# Fitting a helical minibinder to a sulfur carrier protein

A binding site built from β-strands and loops poses a mixed chemical problem. A binder must cover exposed nonpolar side chains while finding partners for the polar groups that it takes out of water. The molybdopterin synthase sulfur carrier subunit from Burkholderiales presented such a site to a 64-residue minibinder.

Target sequence: MSGATIKVLYFARVAELVGKRTEDWPLAETVTGAQLLAALAARYPQLEPAERLKLAVNQTHVKVGASVRPGDEVAVFEPVTGG

Starting binder: MESIEEIIDRLEEEFLEEIEKTEAESEKSQRVTKIFWRLMEKLGKGPYYDDEVESLIEEFMELI

Predicted structure:
Amino acid sequence: MSGATIKVLYFARVAELVGKRTEDWPLAETVTGAQLLAALAARYPQLEPAERLKLAVNQTHVKVGASVRPGDEVAVFEPVTGG
Amino acid sequence: MESIEEIIDRLEEEFLEEIEKTEAESEKSQRVTKIFWRLMEKLGKGPYYDDEVESLIEEFMELI
């Protein structure tokens, strides 16, 4: 596998909290979405609790039990807070 | 008189509201997410607004 990373995109308020819209994230082996979200919240504590975060993998909104593999593109976002 | 930033904020709000109504991995969720993802990639590279962005916004608004 050339490049053991994923491309992470941060949507809406998650981008504001992280301070960037995208980054390359090291990932050498398949994890679940839940595992990835927990790792992101460990890196960016302002995203806690990770359980409220949602993700899309390769342009598909998925449940947190879905697999994330090296080379994937992953978007992270949160539910609407004002409504 | 809506700024690019205001347009992005509105699109983000509409996306999050629609995704909350739709089941993950459903056909509609996939289409909404795919178009929104393309919009964010284009708008995130620069604030410029072109015909492709306009078409994507129109397609998005018709879908939700």

Every structure and binding effect described here was computed, not measured.

The starting binder laid its first helix against target Phe11, Ala12, Phe77, Pro79 and Val80. The loop that followed ran beside target His61, and the second helix covered the strands around target Phe11 and Ala75. Each design was made from the best so far, called the current lead. All mutations were in the binder, and target residues are labelled as such.

## 1. Leu16→Tyr + Gln30→Ser + Phe36→Met

Leu16, in helix 1, lay against target Phe77 and Val80. In helix 2, Gln30 touched target Thr60 and Phe36 met target Phe11. The computed verdict was a probable loss in affinity.

Tyr16 also reached target Glu78 and Met36 stayed on target Phe11, but Ser30 made only glancing contact. Binder Glu12 lost its hydrogen bond to the backbone of target Ala12, a possible cost that could not be traced to one mutation.

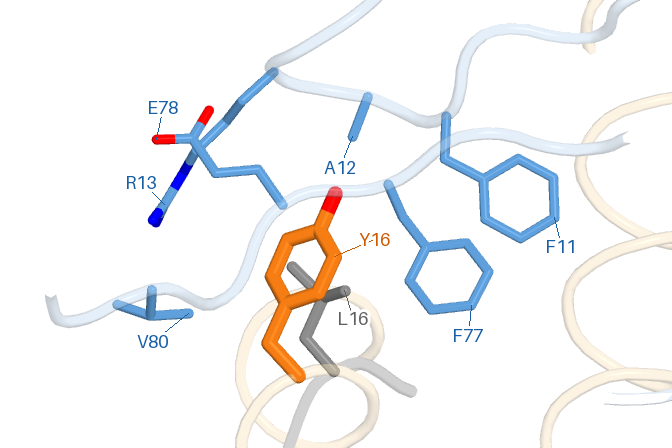
Leu16→Tyr, with the old side chain gray, the new one orange, and target residues including Phe77, Glu78 and Val80 blue. In every panel, a dashed line is a polar contact in that particular model; the description keeps to bonds found in a majority of the models.

## 2. Glu20→Leu + Glu41→Asn

Glu20, in helix 1, rested on target Pro79. Glu41, in helix 2, formed a salt bridge with target Lys7 while lying near the like charge of target Glu73. The mutations yielded a binder predicted to grip less firmly than the current lead.

Leu20 kept the proline contact, whereas Asn41 only grazed target Leu9. The pair may have given up an ionic attraction without gaining useful packing.

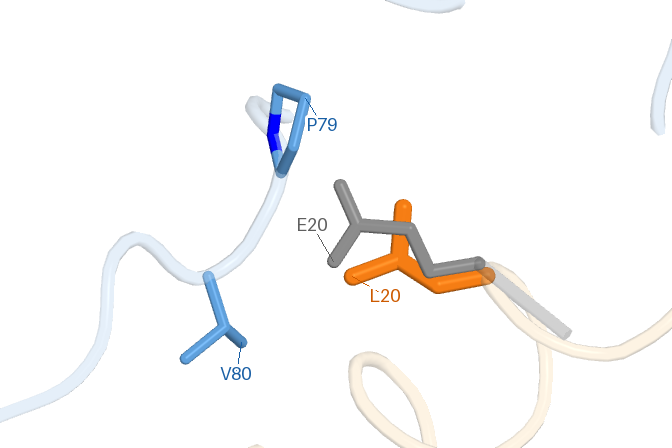
Glu20→Leu beside target Pro79 and Val80.

## 3. Gln30→Asn + Thr33→Tyr

Gln30 and Thr33, a turn apart in helix 2, touched target Thr60 and Gln59, respectively. When both were replaced, the prediction was looser binding.

The binder could not be placed reliably, so its new contacts were unknown. Crowding by the much larger tyrosine was one possible cause.

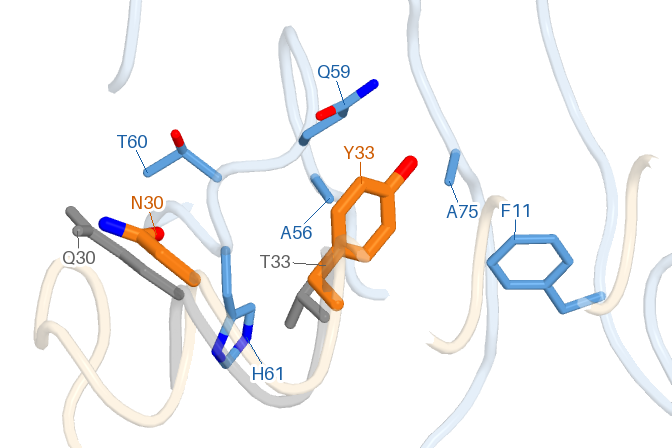
Thr33→Tyr and Gln30→Asn near target Gln59, Thr60 and His61.

## 4. Glu25→Gly + Trp37→Ile

Loop residue Glu25 made a backbone-to-backbone hydrogen bond with target His61 and touched target Val62. Trp37, in helix 2, spread across target Leu9, Phe11, Ala56, Gln59 and Glu73 through Ala75. The calculation pointed to a loss in affinity.

Gly25 lacked the hydrogen bond, and Ile37 reached only target Phe11 and Gln59. Loosening both regions at once may have been the cost, although neither mutation was shown to be harmful alone.

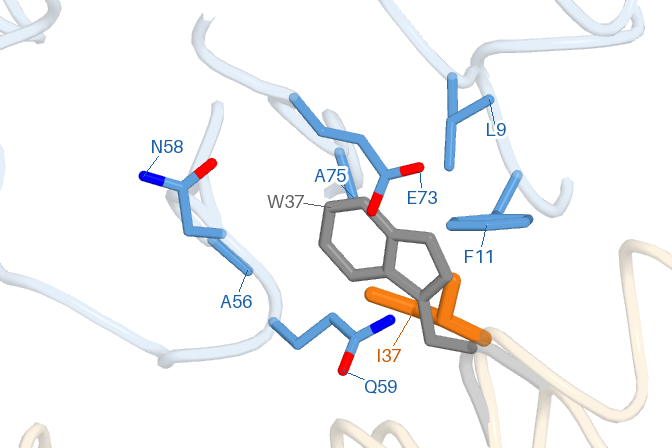
Trp37→Ile among target Leu9, Phe11, Gln59 and Ala75.

## 5. Glu20→Gly + Gln30→Asn

Glu20 lay on target Pro79, and Gln30 on target Thr60. Replacing them yielded a binder predicted to grip more firmly, and it became the current lead.

Asn30, one methylene shorter than glutamine, hydrogen-bonded to the backbone of target His61. Gly20 made little contact, but its neighbours gained: Leu16 formed a backbone hydrogen bond with target Val80, Glu17 touched that valine, and Ile19 met target Pro79. Removing a side chain may have let helix 1 settle closer, though the gain belonged to the pair.

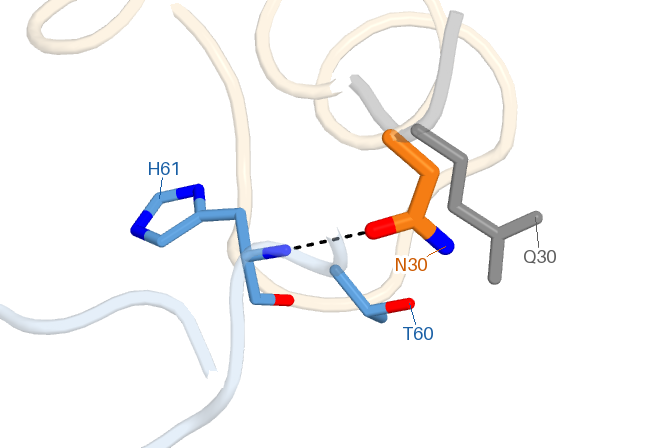
Gln30→Asn beside target Thr60 and His61.

## 6. Lys34→Thr + Trp37→Tyr

Lys34, in helix 2, leaned on target Gln59, while Trp37 covered its broad patch, now including target Asn58. With these mutations introduced, the prediction was much looser binding.

Thr34 hydrogen-bonded to the backbone of target Gln59, and Tyr37 to target Glu73. However, the tyrosine covered less of the patch, and binder Asn30 lost its bond to target His61. The new bonds may have drawn the helix out of a more favorable position.

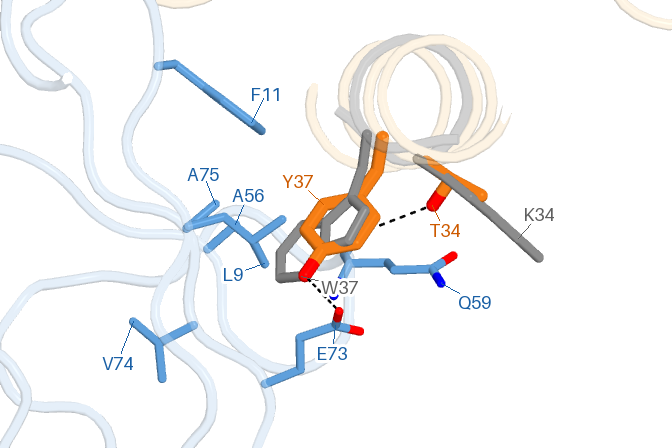
Trp37→Tyr and Lys34→Thr near target Phe11, Gln59 and Glu73.

## 7. Ala24→Pro + Trp37→Ile + Glu41→Val

Loop residue Ala24 touched target His61, Val62 and Lys63. Trp37 lay across the strands, and Glu41, now without its salt bridge, sat near target Glu73. The computed verdict was probably no real difference, so the current lead stayed.

Pro24 kept alanine's contacts, Ile37 touched target Phe11, Gln59 and Ala75, and Val41 brushed target Leu9. Binder Glu17 and Glu25 lost contacts with target Val80 and Lys63, respectively. A stiffer loop or reduced repulsion may have offset the lost packing, or that packing may have mattered little.

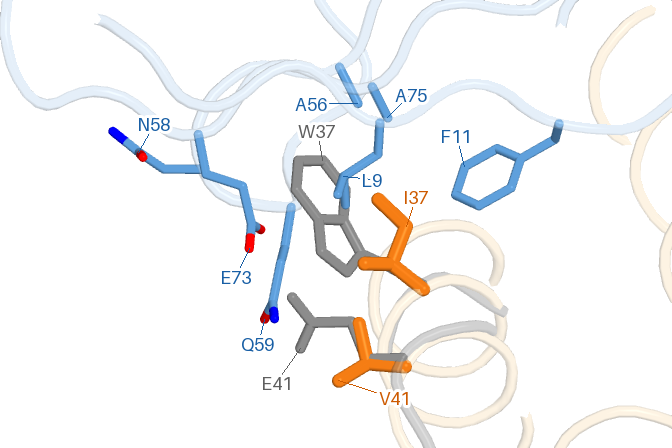
Trp37→Ile and Glu41→Val near target Leu9, Phe11 and Glu73.

## 8. Leu16→Tyr + Glu23→Gln + Ala24→Leu

Leu16 touched target Phe77 and bonded to the backbone of target Val80. In the loop, Glu23 skimmed target His61, and Ala24 lay along target His61 through Lys63. The resulting binder was predicted to grip far less firmly.

No dependable binding arrangement emerged. Added bulk at position 16 or 24 might have prevented a close fit.

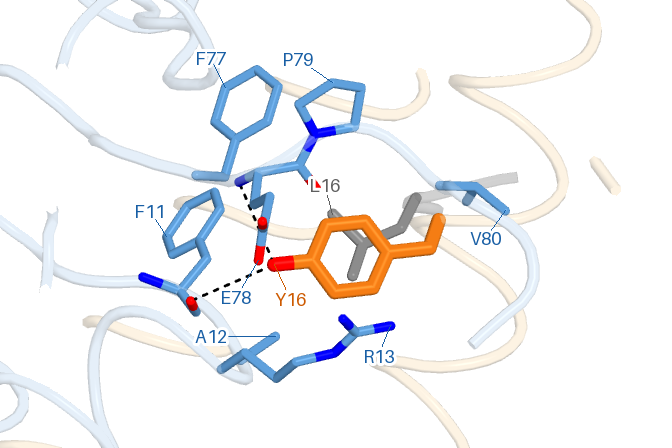
Leu16→Tyr near target Phe77, Pro79 and Val80.

## 9. Glu12→His + Glu17→Asp + Ile19→Trp

Along helix 1, Glu12 touched target Ala12, Glu17 met target Val80, and Ile19 sat among target His61, Phe77 and Pro79. When all three were changed, much looser binding was predicted.

The modelled complex was too uncertain to interpret. An indole ring may have been too large for isoleucine's space, but the other mutations could also have contributed.

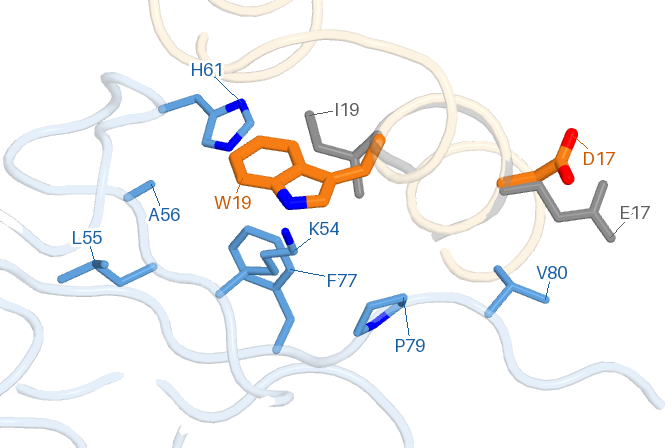
Ile19→Trp and Glu17→Asp near target His61, Phe77, Pro79 and Val80.

## 10. Leu16→Tyr + Phe36→Tyr

Leu16 engaged target Phe77 and Val80, while Phe36 lay against target Phe11. The calculation indicated a large loss in affinity.

Tyr36 kept its partner. Tyr16 touched target Ala12 and Glu78 through Val80, but lost both the contact with target Phe77 and the backbone hydrogen bond. Binder Glu12, Glu17 and Glu25 also lost contacts. Tyr16 had now appeared in three poorer designs, suggesting an awkward fit, although it was never tested alone.

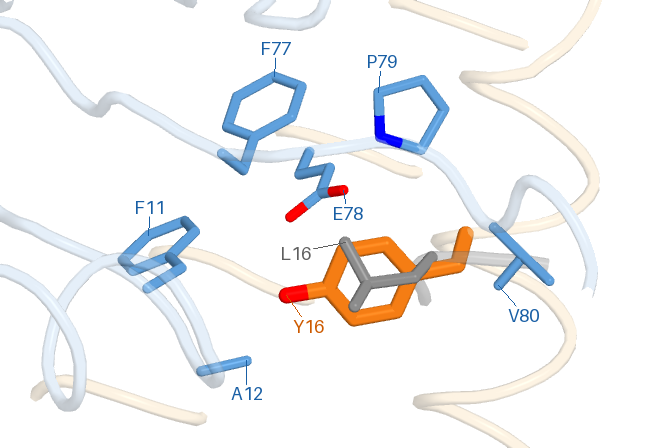
Leu16→Tyr among target Ala12, Phe77, Glu78 and Val80.

## 11. Glu25→Gly + Gly44→Gln

Glu25 bonded to the backbone of target His61 and touched target Lys63. Gly44, in helix 2, scarcely reached target Arg21. This pair yielded a binder predicted to hold more firmly, and both mutations were carried forward.

Unlike in design 4, Gly25 preserved the backbone bond, which required no side chain. Gln44 rested against target Arg21. The wider interface, greater freedom in the loop, or both may have helped.

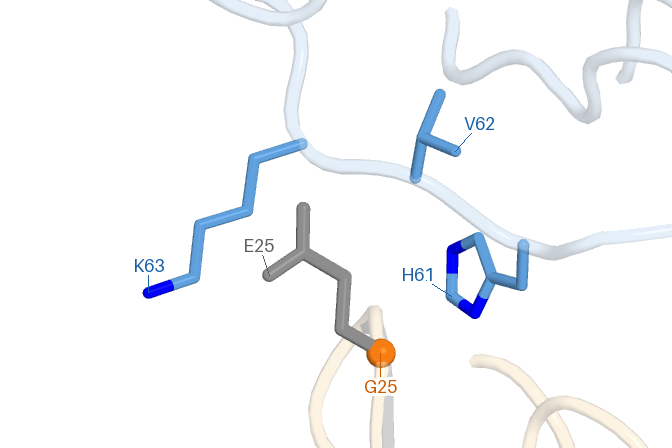
Glu25→Gly beside target His61, Val62 and Lys63.

## 12. Met1→Ser + Glu17→Lys + Ala24→Pro

Met1 had no lasting target contact, Glu17 now only grazed target Val80, and Ala24 touched target His61 through Lys63. Introducing these mutations gave tighter predicted binding and a new current lead.

Ser1 made no lasting contact either, Lys17 settled against target Val80, and Pro24 retained the loop contacts, although binder Ser29 lost its packing against target His61. Lysine's longer hydrocarbon chain and proline's rigidity were plausible but inseparable contributors.

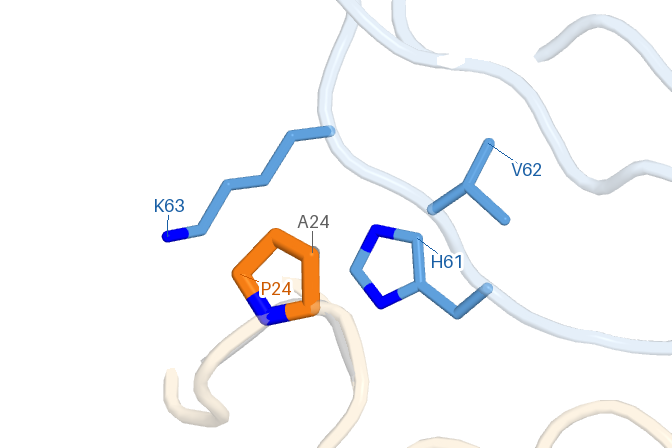
Ala24→Pro beside target His61, Val62 and Lys63.

## 13. Thr33→Ser + Glu41→Lys

Thr33 now rested on target His61, and Glu41 remained near the negative charge of target Glu73. The computed verdict was a large loss in affinity.

Ser33 hydrogen-bonded to the backbone of target Gln59, and Lys41 formed a salt bridge with target Glu73. However, position 33 no longer packed against the histidine, and binder Trp37 lost contact with target Phe11. As in design 6, attractive polar pairings may have come at the expense of the helix's overall fit.

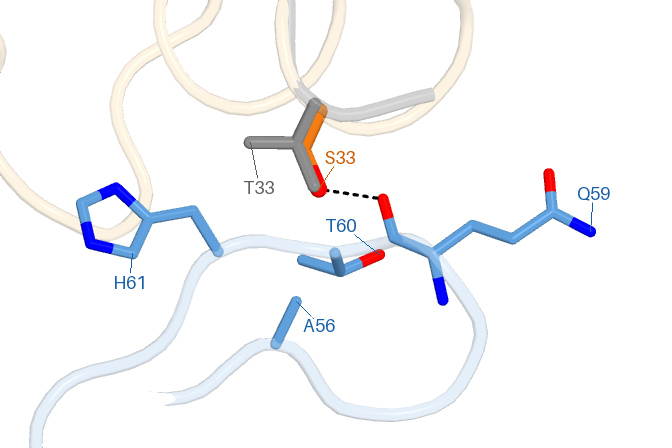
Thr33→Ser near target Gln59, Thr60 and His61.

## 14. Thr33→Ser + Phe36→Ala + Trp37→Gln

Thr33 touched target His61, Phe36 met target Phe11, and Trp37 spanned the adjoining strands. Replacing them yielded a binder expected to grip far less firmly.

Its position on the target could not be established. Removing so much nonpolar surface from one helical face probably left too little to bury.

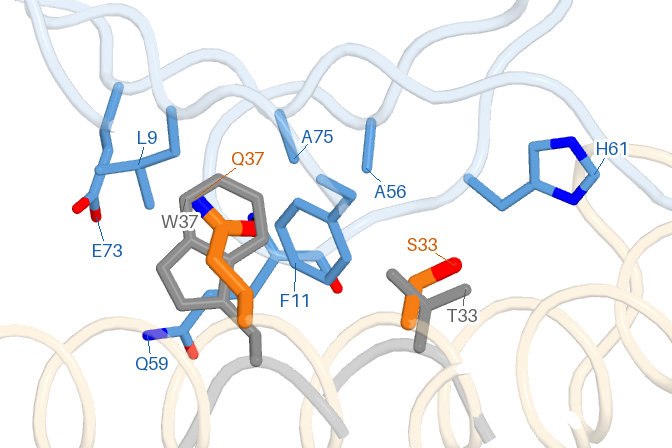
Trp37→Gln and Thr33→Ser near target Phe11, Gln59 and His61.

## 15. Ile8→Met + Trp37→Ile + Glu58→Lys

Ile8, in helix 1, and Glu58, in helix 3, had no persistent target contacts, whereas Trp37 covered its usual patch. With these mutations introduced, predicted binding held about steady, and the current lead was retained.

Met8 brushed target Arg21, Lys58 found no lasting partner, and Ile37 touched only target Phe11 and Gln59. A smaller hydrophobic residue apparently sufficed at position 37 in this setting.

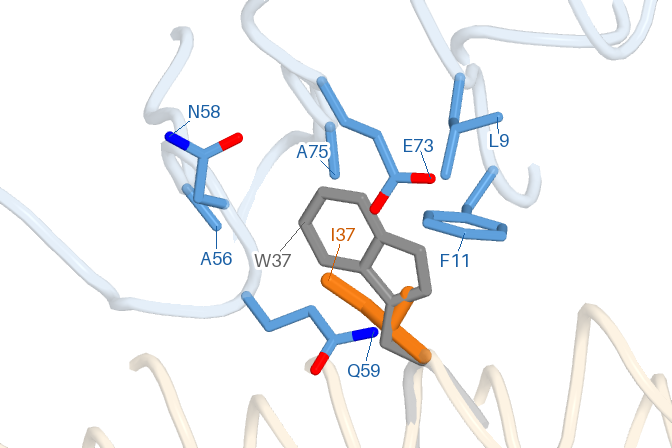
Trp37→Ile near target Phe11, Ala56 and Gln59.

## 16. Ile8→Met + Trp37→Ile

Ile8, outside the interface, and Trp37, over the strands, were changed again, with binder Glu58 left intact. The calculation suggested no real difference in affinity, and the current lead stood.

Met8 again grazed target Arg21, and Ile37 met target Phe11, Gln59 and Ala75. The resemblance to design 15 implied that the charge at position 58 mattered little.

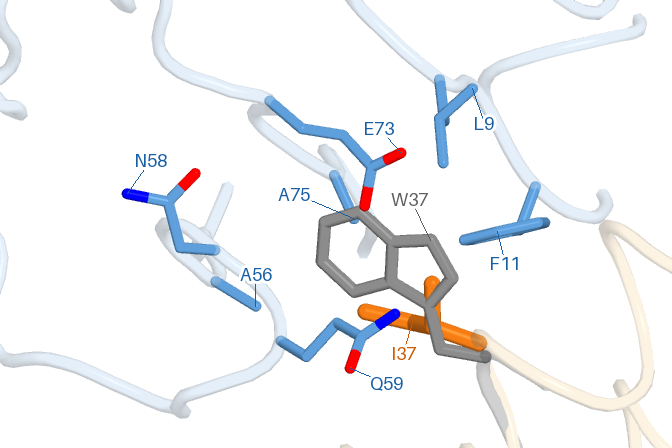
Trp37→Ile near target Phe11, Gln59 and Ala75.

## The final binder and the demands of the site

Design 12 was the best overall, with a confidently modelled interface and far better predicted binding than the start. It carried Met1→Ser + Glu17→Lys + Glu20→Gly + Ala24→Pro + Glu25→Gly + Gln30→Asn + Gly44→Gln.

Final binder: SESIEEIIDRLEEEFLKEIGKTEPGSEKSNRVTKIFWRLMEKLQKGPYYDDEVESLIEEFMELI

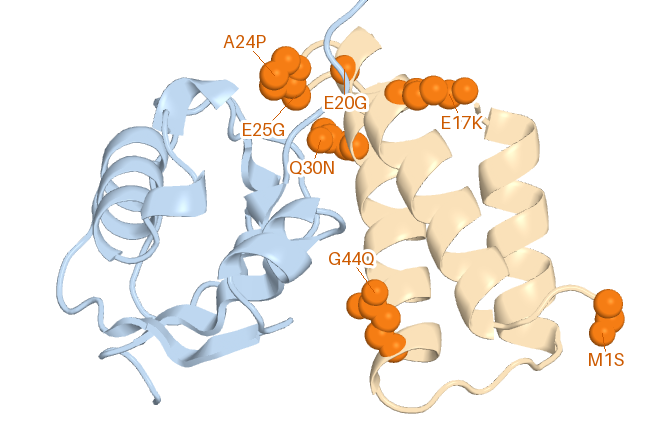
The final complex, with the target pale blue, the binder pale orange, and side chains that differ from the start as orange spheres.

The predictions favored a nonpolar core bordered by hydrogen bonds to the target's backbone. Binder Phe15, Phe36, Trp37 and Met40 covered target Phe11, while binder Phe15, Leu16 and Ile19 covered target Phe77. Position 37 suited a hydrophobic side chain, with isoleucine tolerated in the later leads.

At one edge, the favored designs combined glycine at 20 with a backbone bond from Leu16 to target Val80, where binder Lys17 also packed. At the other, compact binder residues surrounded target His61: Pro24 and Thr33 supplied packing, and Gly25, Ser29 and Asn30 supplied hydrogen bonds. The longer, polar Gln44 extended the binder's reach to target Arg21.

Because mutations came in groups, the warnings remained tentative. The predictions disfavored designs with bulky aromatics at binder positions 16, 19 or 33, those that stripped nonpolar surface from 36 and 37 together, and those that gained new polar pairings while giving up established contacts with target His61 or Phe11.